The target is actin-related protein 2/3 complex subunit 5 from Rhizoctonia solani: MADTAFRKIDVDKLEEDVLLATDLYDPDPRGPDGALADAKAKTAQVRTALSKGDTQGALSLILTDPPYGAEAEEAKAVTTSSVFLVLASTKAVDIPNILLSLESEQHDTLMKYLYKGMALQNESTVEVNSSVLLTWHEKLTELAGTGCIVRVMTDRRVV

The starting binder is a nanobody: EVQLVESGGGLVQPGGSLTLSCAASGFTFSRYVMAWYRQAPGKKRELVAGIHRSGGEIYMDSVKGRFTISRDNAKNSVYLQMNSLRAEDTAVYYCARINKNKSTGRFTKHWGQGTLVTVSS

The site is mostly helical. Binder Val33, Leu47 and Ile58 gather around target Leu100, while CDR2 and the adjoining framework reach target Lys139 and Glu142. CDR3 lies against target Gln56, Ser101 and the loop residue Glu103. Numbering runs sequentially along each chain, without an antibody scheme. Every structure and outcome here is computed, and none has been confirmed by experiment. Each candidate is compared with its parent, the best design so far.

The Gly50Phe form of the binder is predicted to grip the target far less tightly. In the parent, this CDR2 glycine just grazes target Leu100; with phenylalanine, the binder has no reliable placement. A ring probably cannot fit so near the middle of the interface. Glycine stays.

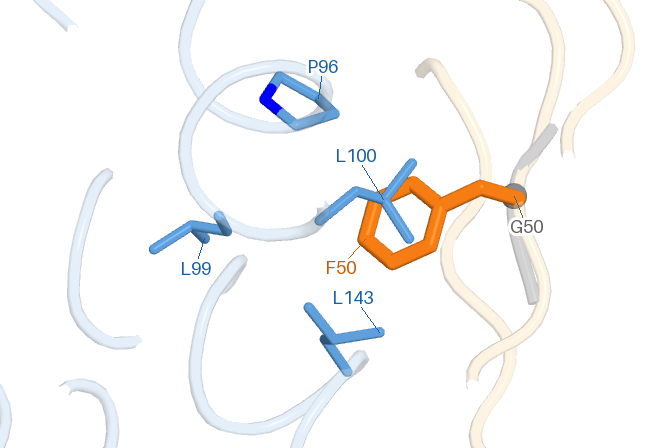
Gly50Phe laid onto the parent's pose, with the old residue gray, the new one orange, and target Pro96, Leu99, Leu100 and Leu143 blue. Only one of the repeated predictions is pictured each time, with dashes for its possible hydrogen bonds; the discussion ignores those that don't recur across predictions.

Phe107His yields a binder that is expected to hold on about as firmly as the parent. Both rings at this CDR3 position rest against target Gln56 and Ser101, and histidine adds hydrogen bonds to Gln56 and the Ser101 backbone. These may only repay the cost of taking a polar ring out of water. The parent stands.

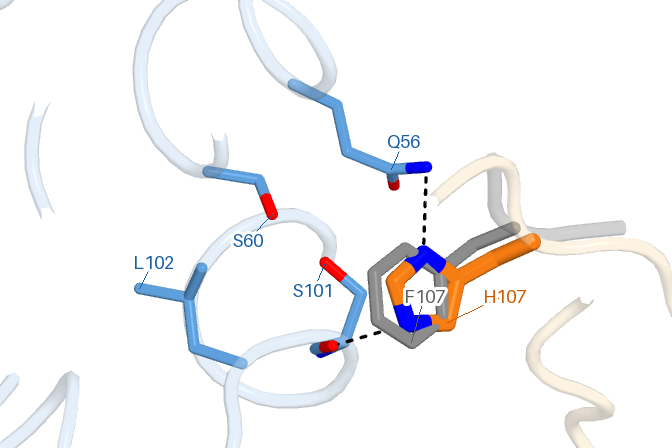
Phe107His beside target Gln56, Ser60, Ser101 and Leu102.

Lys109Asp pushes predicted binding upward. The CDR3 lysine only brushes target Asn97, and aspartate has no lasting contact, so the benefit may be indirect. Binder Ile98 now meets target Ser101, while binder Phe107 leaves that serine for the target's Asn97 and Ile98. This candidate becomes the parent.

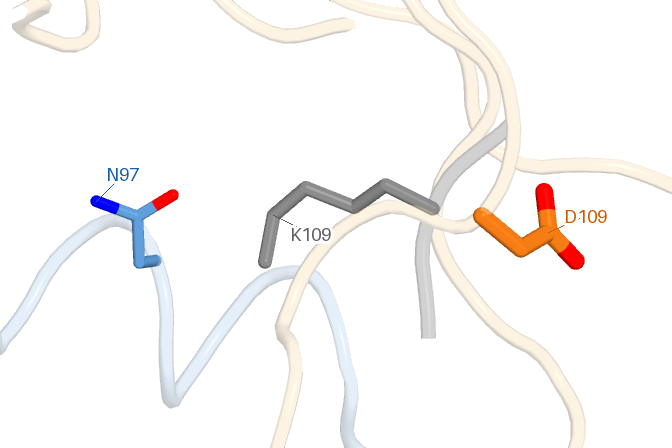
Lys109Asp near target Asn97.

With Ile58Pro, the binder is expected to bind far less avidly. The CDR2 isoleucine spans target Pro96, Leu100, Lys139, Glu142 and Leu143, whereas the proline variant finds no convincing pose. Proline likely fills that surface poorly, and it may also distort the binder's backbone. The change is dropped.

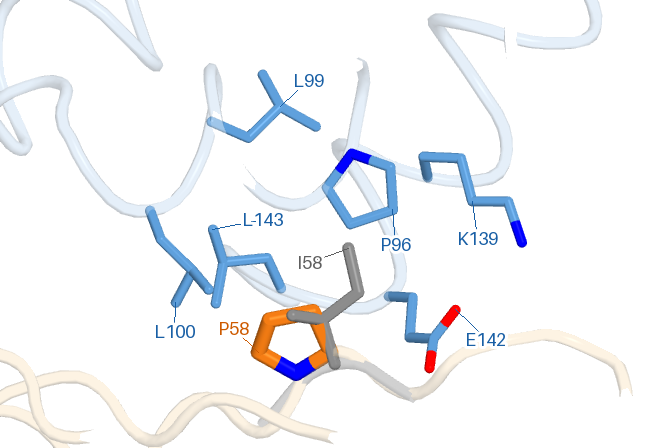
Ile58Pro laid onto the parent's pose, among target Pro96, Leu100, Lys139, Glu142 and Leu143.

The computed outcome of Arg53Asn is a gain in binding. The CDR2 arginine forms a salt bridge with target Glu103, while asparagine makes no persistent contact. The contacts do not explain the gain, though an exposed salt bridge can be worth little when it restrains a long, flexible side chain. Asn53 is carried forward.

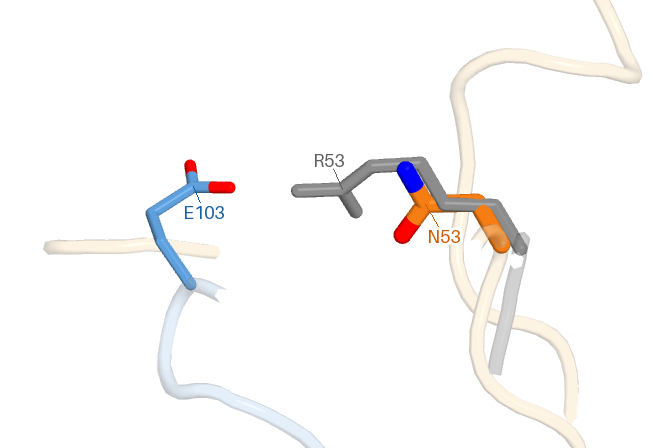
Arg53Asn near target Glu103.

The form combining Glu57Asp, Ile58Val and Phe107Leu is predicted to grip far less tightly. In the parent, binder Glu57 skims target Glu142 and Leu143, binder Ile58 covers its broad patch, and binder Phe107 leans on target Gln56, Asn97 and Ile98. With all three side chains smaller, no dependable complex emerges. Lost packing is a plausible cause, but no single change can be blamed. None is kept.

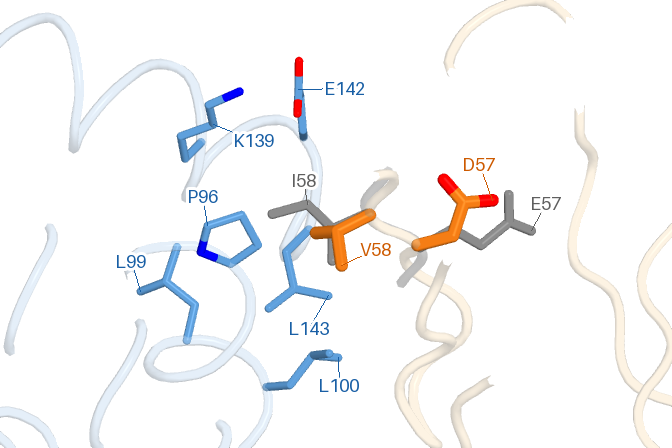
Ile58Val and Glu57Asp with target Pro96, Leu100, Lys139, Glu142 and Leu143.

Together, Ile98Tyr, Phe107Thr and Asp109Lys yield a binder modelled to grip more firmly than the parent. Where binder Ile98 rests only on target Ser101, tyrosine also covers target Asn97 and Leu100 and hydrogen-bonds to Asn97. Binder Thr107 trades the ring's packing for contact with target Ser101 and for side-chain and backbone hydrogen bonds to target Gln56. The restored Lys109 bonds to target Asn97.

Elsewhere in CDR3, Lys100 gains contacts with target Glu103 and Gln106, and the binder's Gly105 backbone bonds to target Gln56. The loop seems better matched to this polar surface, although the credit belongs to the group. All three changes enter the new parent.

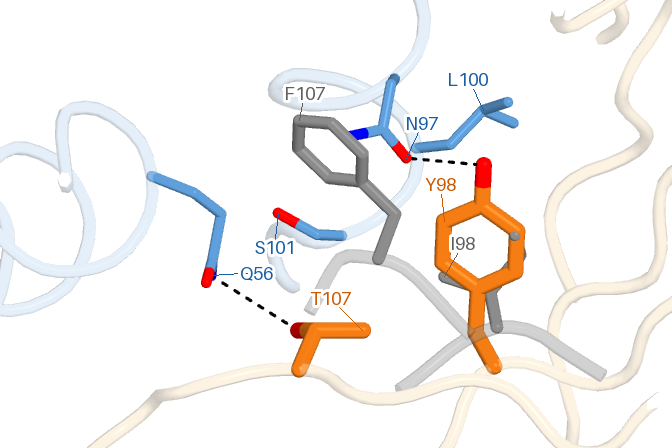
Phe107Thr and Ile98Tyr with target Gln56, Asn97, Leu100 and Ser101, the old binder laid onto the new pose.

Val33Ile pushes predicted binding downward. Either side chain at this CDR1 position sits against target Leu100, but with isoleucine, binder Leu47 loses that leucine and binder Lys109 loses its bond to target Asn97. The extra carbon may nudge a close-fitting interface apart. Valine stays.

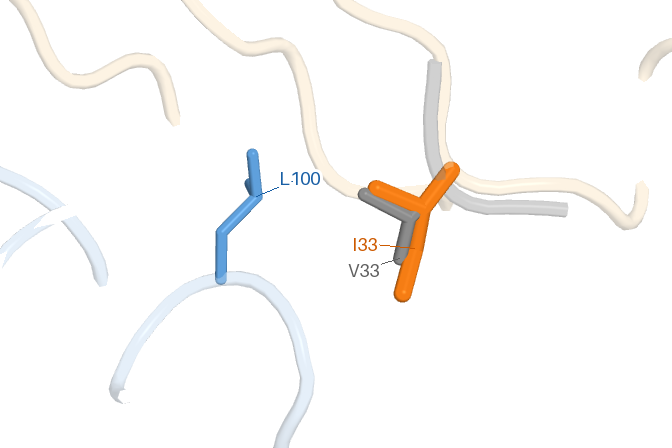
Val33Ile beside target Leu100.

With Ile58Val, Lys100Asp and Thr107Phe, the binder is expected to bind much less avidly. Valine retains target Pro96, Leu100 and Leu143 but no longer reaches Lys139 or Glu142. Aspartate gives up the lysine's hydrogen bonds and its salt bridge to target Glu103, which may now repel it. Phenylalanine touches target Gln56 without the threonine's hydrogen bonds. Binder Gly105 also loses its bonds to target Gln56 and Ser60, and binder Arg106 its salt bridge to target Asp54. The loss cannot be apportioned among the changes, and the parent stands.

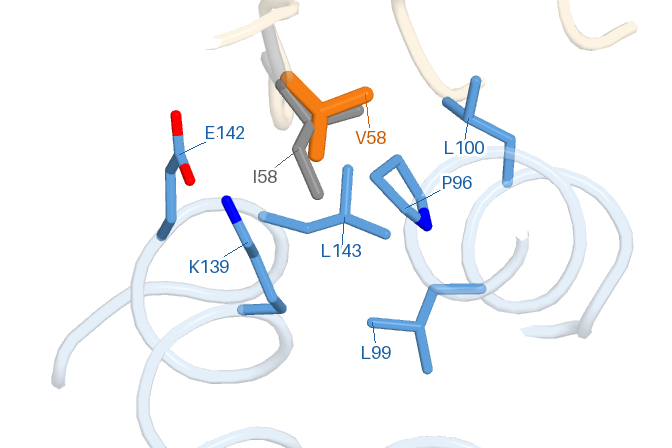
Ile58Val among target Pro96, Leu100, Lys139, Glu142 and Leu143.

The computed outcome of Val33Leu, Gly50Tyr and Arg106Gly is a large loss of binding. The first two add bulk beside target Leu100, and the third removes the charge that pairs with target Asp54. The binder cannot be placed with confidence. Crowding at position 50 would agree with Gly50Phe, although the other changes may contribute. All are dropped.

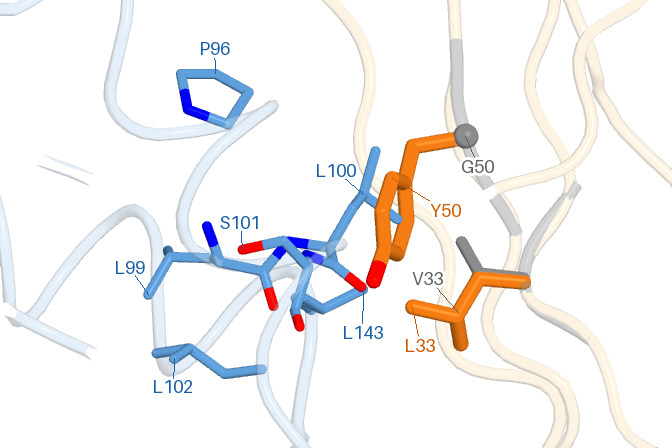
Val33Leu and Gly50Tyr laid onto the parent's pose, near target Pro96, Leu100 and Leu143.

The Tyr98Phe form is predicted to grip about as tightly as the parent. Without the hydroxyl, the ring loses its hydrogen bond and packing with target Asn97 but still covers target Leu100 and Ser101. This suggests that the hydroxyl contributes little. Tyrosine remains in the parent.

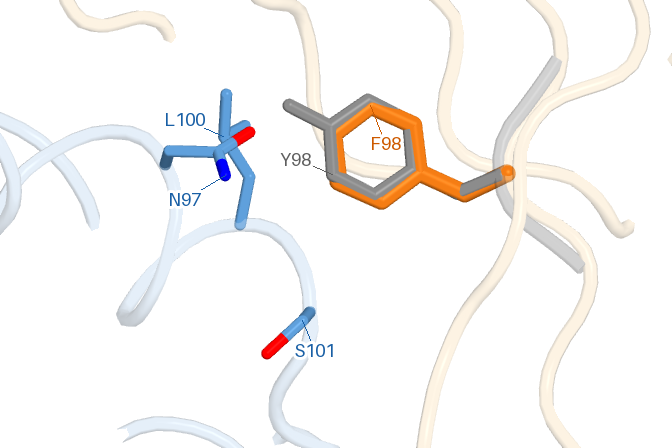
Tyr98Phe with target Asn97, Leu100 and Ser101.

Ser54Tyr yields a binder with much the same modelled grip. The CDR2 serine hardly reaches target Ser104, whereas tyrosine lies against target Ser104, His107 and Ala144 and hydrogen-bonds to His107. Binder His52 meanwhile loses contact with that histidine, so the gains and losses may cancel. The change is not kept.

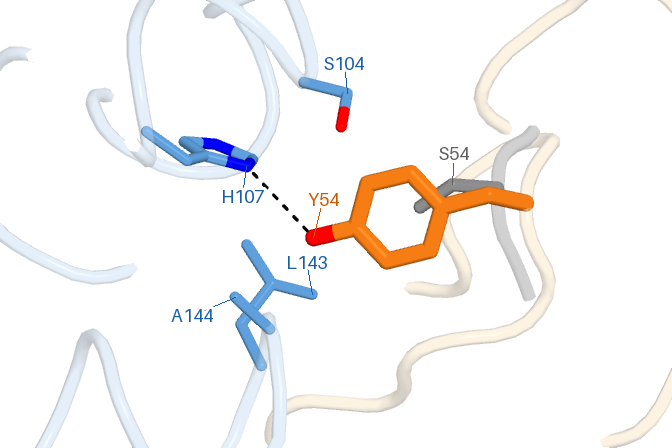
Ser54Tyr with target Ser104, His107, Leu143 and Ala144.

Gly50Leu, Tyr98Trp and Gly105Ile together push predicted binding sharply downward. In the parent, binder Gly50 and Tyr98 border target Leu100, and the binder's Gly105 backbone bonds to target Gln56 and Ser60. Each replacement is larger, and no trustworthy pose results. Crowding or a strained CDR3 could be responsible, but the effects cannot be separated. The parent stands.

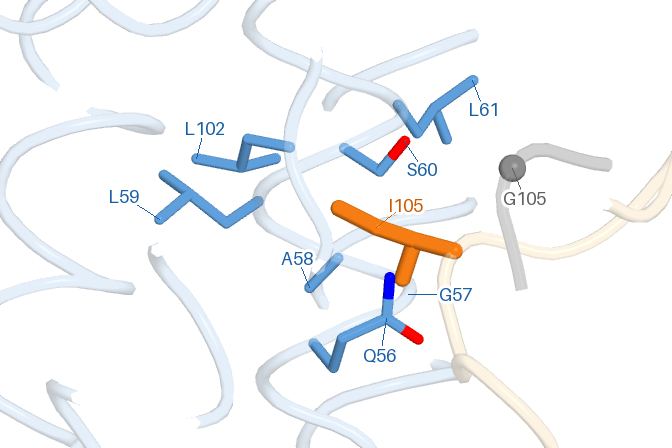
Gly105Ile laid onto the parent's pose, near target Gln56, Gly57, Ser60 and Leu102.

With Lys100Leu, the binder is expected to bind much as before. Leucine still rests on target Glu103 but gives up the salt bridge, along with hydrogen bonds to target Gln106 and the Ser101 backbone. Binder Tyr98 also loses packing against target Asn97, and binder Gly105 its bond to target Ser60. The positive charge appears dispensable, perhaps because leucine is easier to remove from water. Lysine stays.

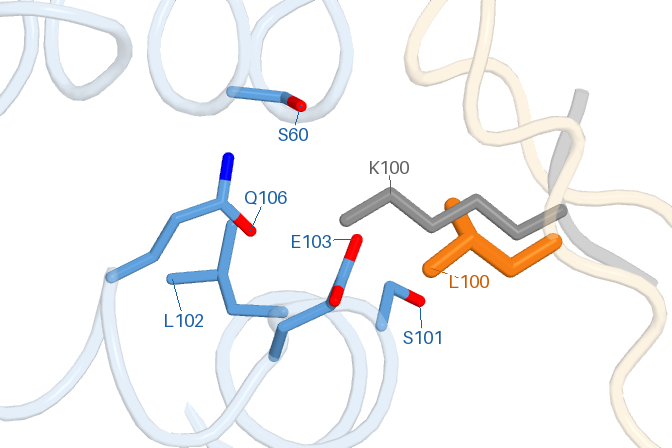
Lys100Leu with target Ser60, Ser101, Glu103 and Gln106.

The outcome of His52Tyr, Ile58Ser and Tyr59Lys is a large predicted loss of binding. In the parent's CDR2, His52 touches target Leu100 and His107 and bonds to the Leu102 backbone, while binder Tyr59 bonds through its backbone to target Glu142. The candidate has no credible bound arrangement. Losing the isoleucine's broad nonpolar contact would fit the other results at position 58, but that effect is not isolated here. None of the changes is kept.

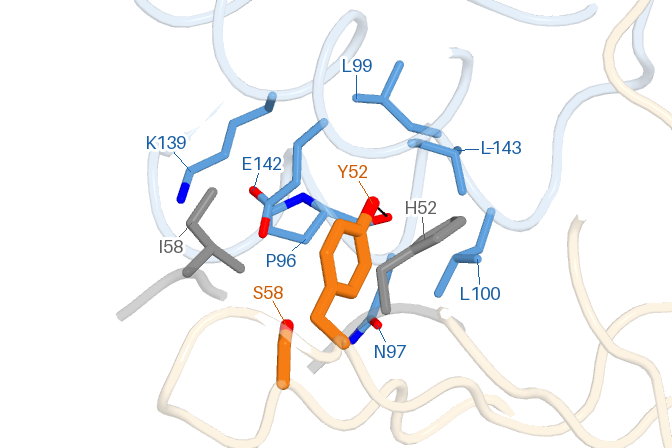
His52Tyr and Ile58Ser with target Pro96, Leu100, Glu142 and Leu143.

The Gly56Thr form is modelled to grip less tightly. This CDR2 glycine only grazes target Leu143; threonine presses against it and bonds to its backbone, while binder Lys100 loses packing against target Glu103. The contacts do not readily explain the decline, though the loop may need a backbone shape that suits glycine. The change is dropped.

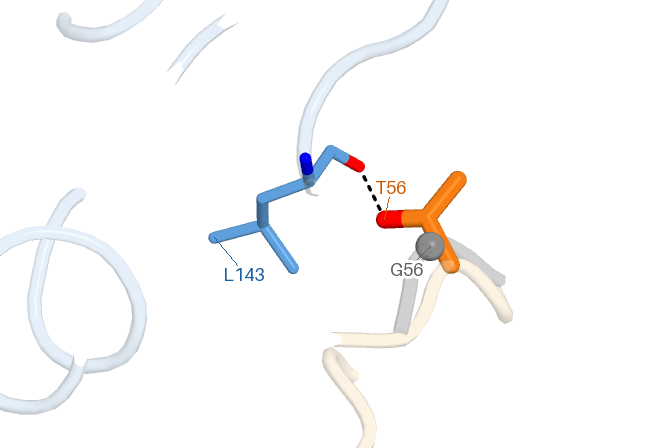
Gly56Thr beside target Leu143.

The best design overall carries Arg53Asn, Ile98Tyr and Phe107Thr, with position 109 back at lysine, and is predicted to bind far better than the start. Its sequence is: EVQLVESGGGLVQPGGSLTLSCAASGFTFSRYVMAWYRQAPGKKRELVAGIHNSGGEIYMDSVKGRFTISRDNAKNSVYLQMNSLRAEDTAVYYCARYNKNKSTGRTTKHWGQGTLVTVSS

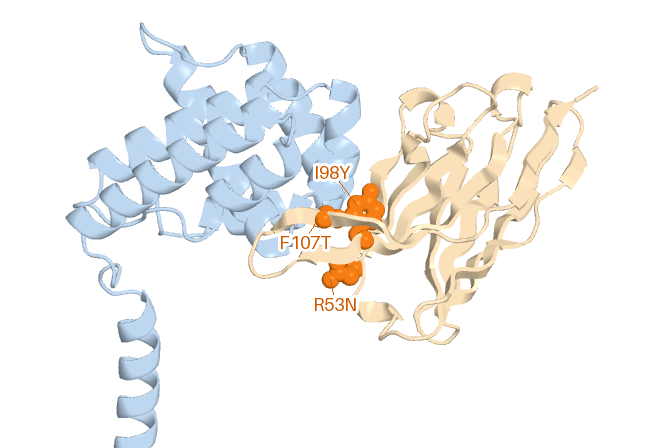
The whole final complex, with the target pale blue, the binder pale orange, and side chains that differ from the start as orange spheres.

The predictions favor a snug, largely nonpolar fit around target Leu100, built from binder Val33, Leu47, His52, Ile58 and either tyrosine or phenylalanine at 98. Polar contacts surround it: binder Tyr37 and Lys109 meet target Asn97, and binder Asp61 and Lys64 pair with target Lys139 and Glu142. In the favored CDR3, Gly105 and Thr107 hydrogen-bond to target Gln56, and binder Arg106 pairs with target Asp54. Binder position 100 accepts lysine or leucine, 54 accepts serine or tyrosine, and 53 does better with asparagine than arginine.

On the binder, the predictions argue against bulk at Gly50, a larger residue at Val33, threonine at Gly56 and proline at Ile58. Valine or serine at 58, aspartate at 100 and isoleucine at 105 are also suspect, though seen only alongside other changes. Preserving the close fit around target Leu100 appears to matter more than adding any one hydrogen bond or salt bridge.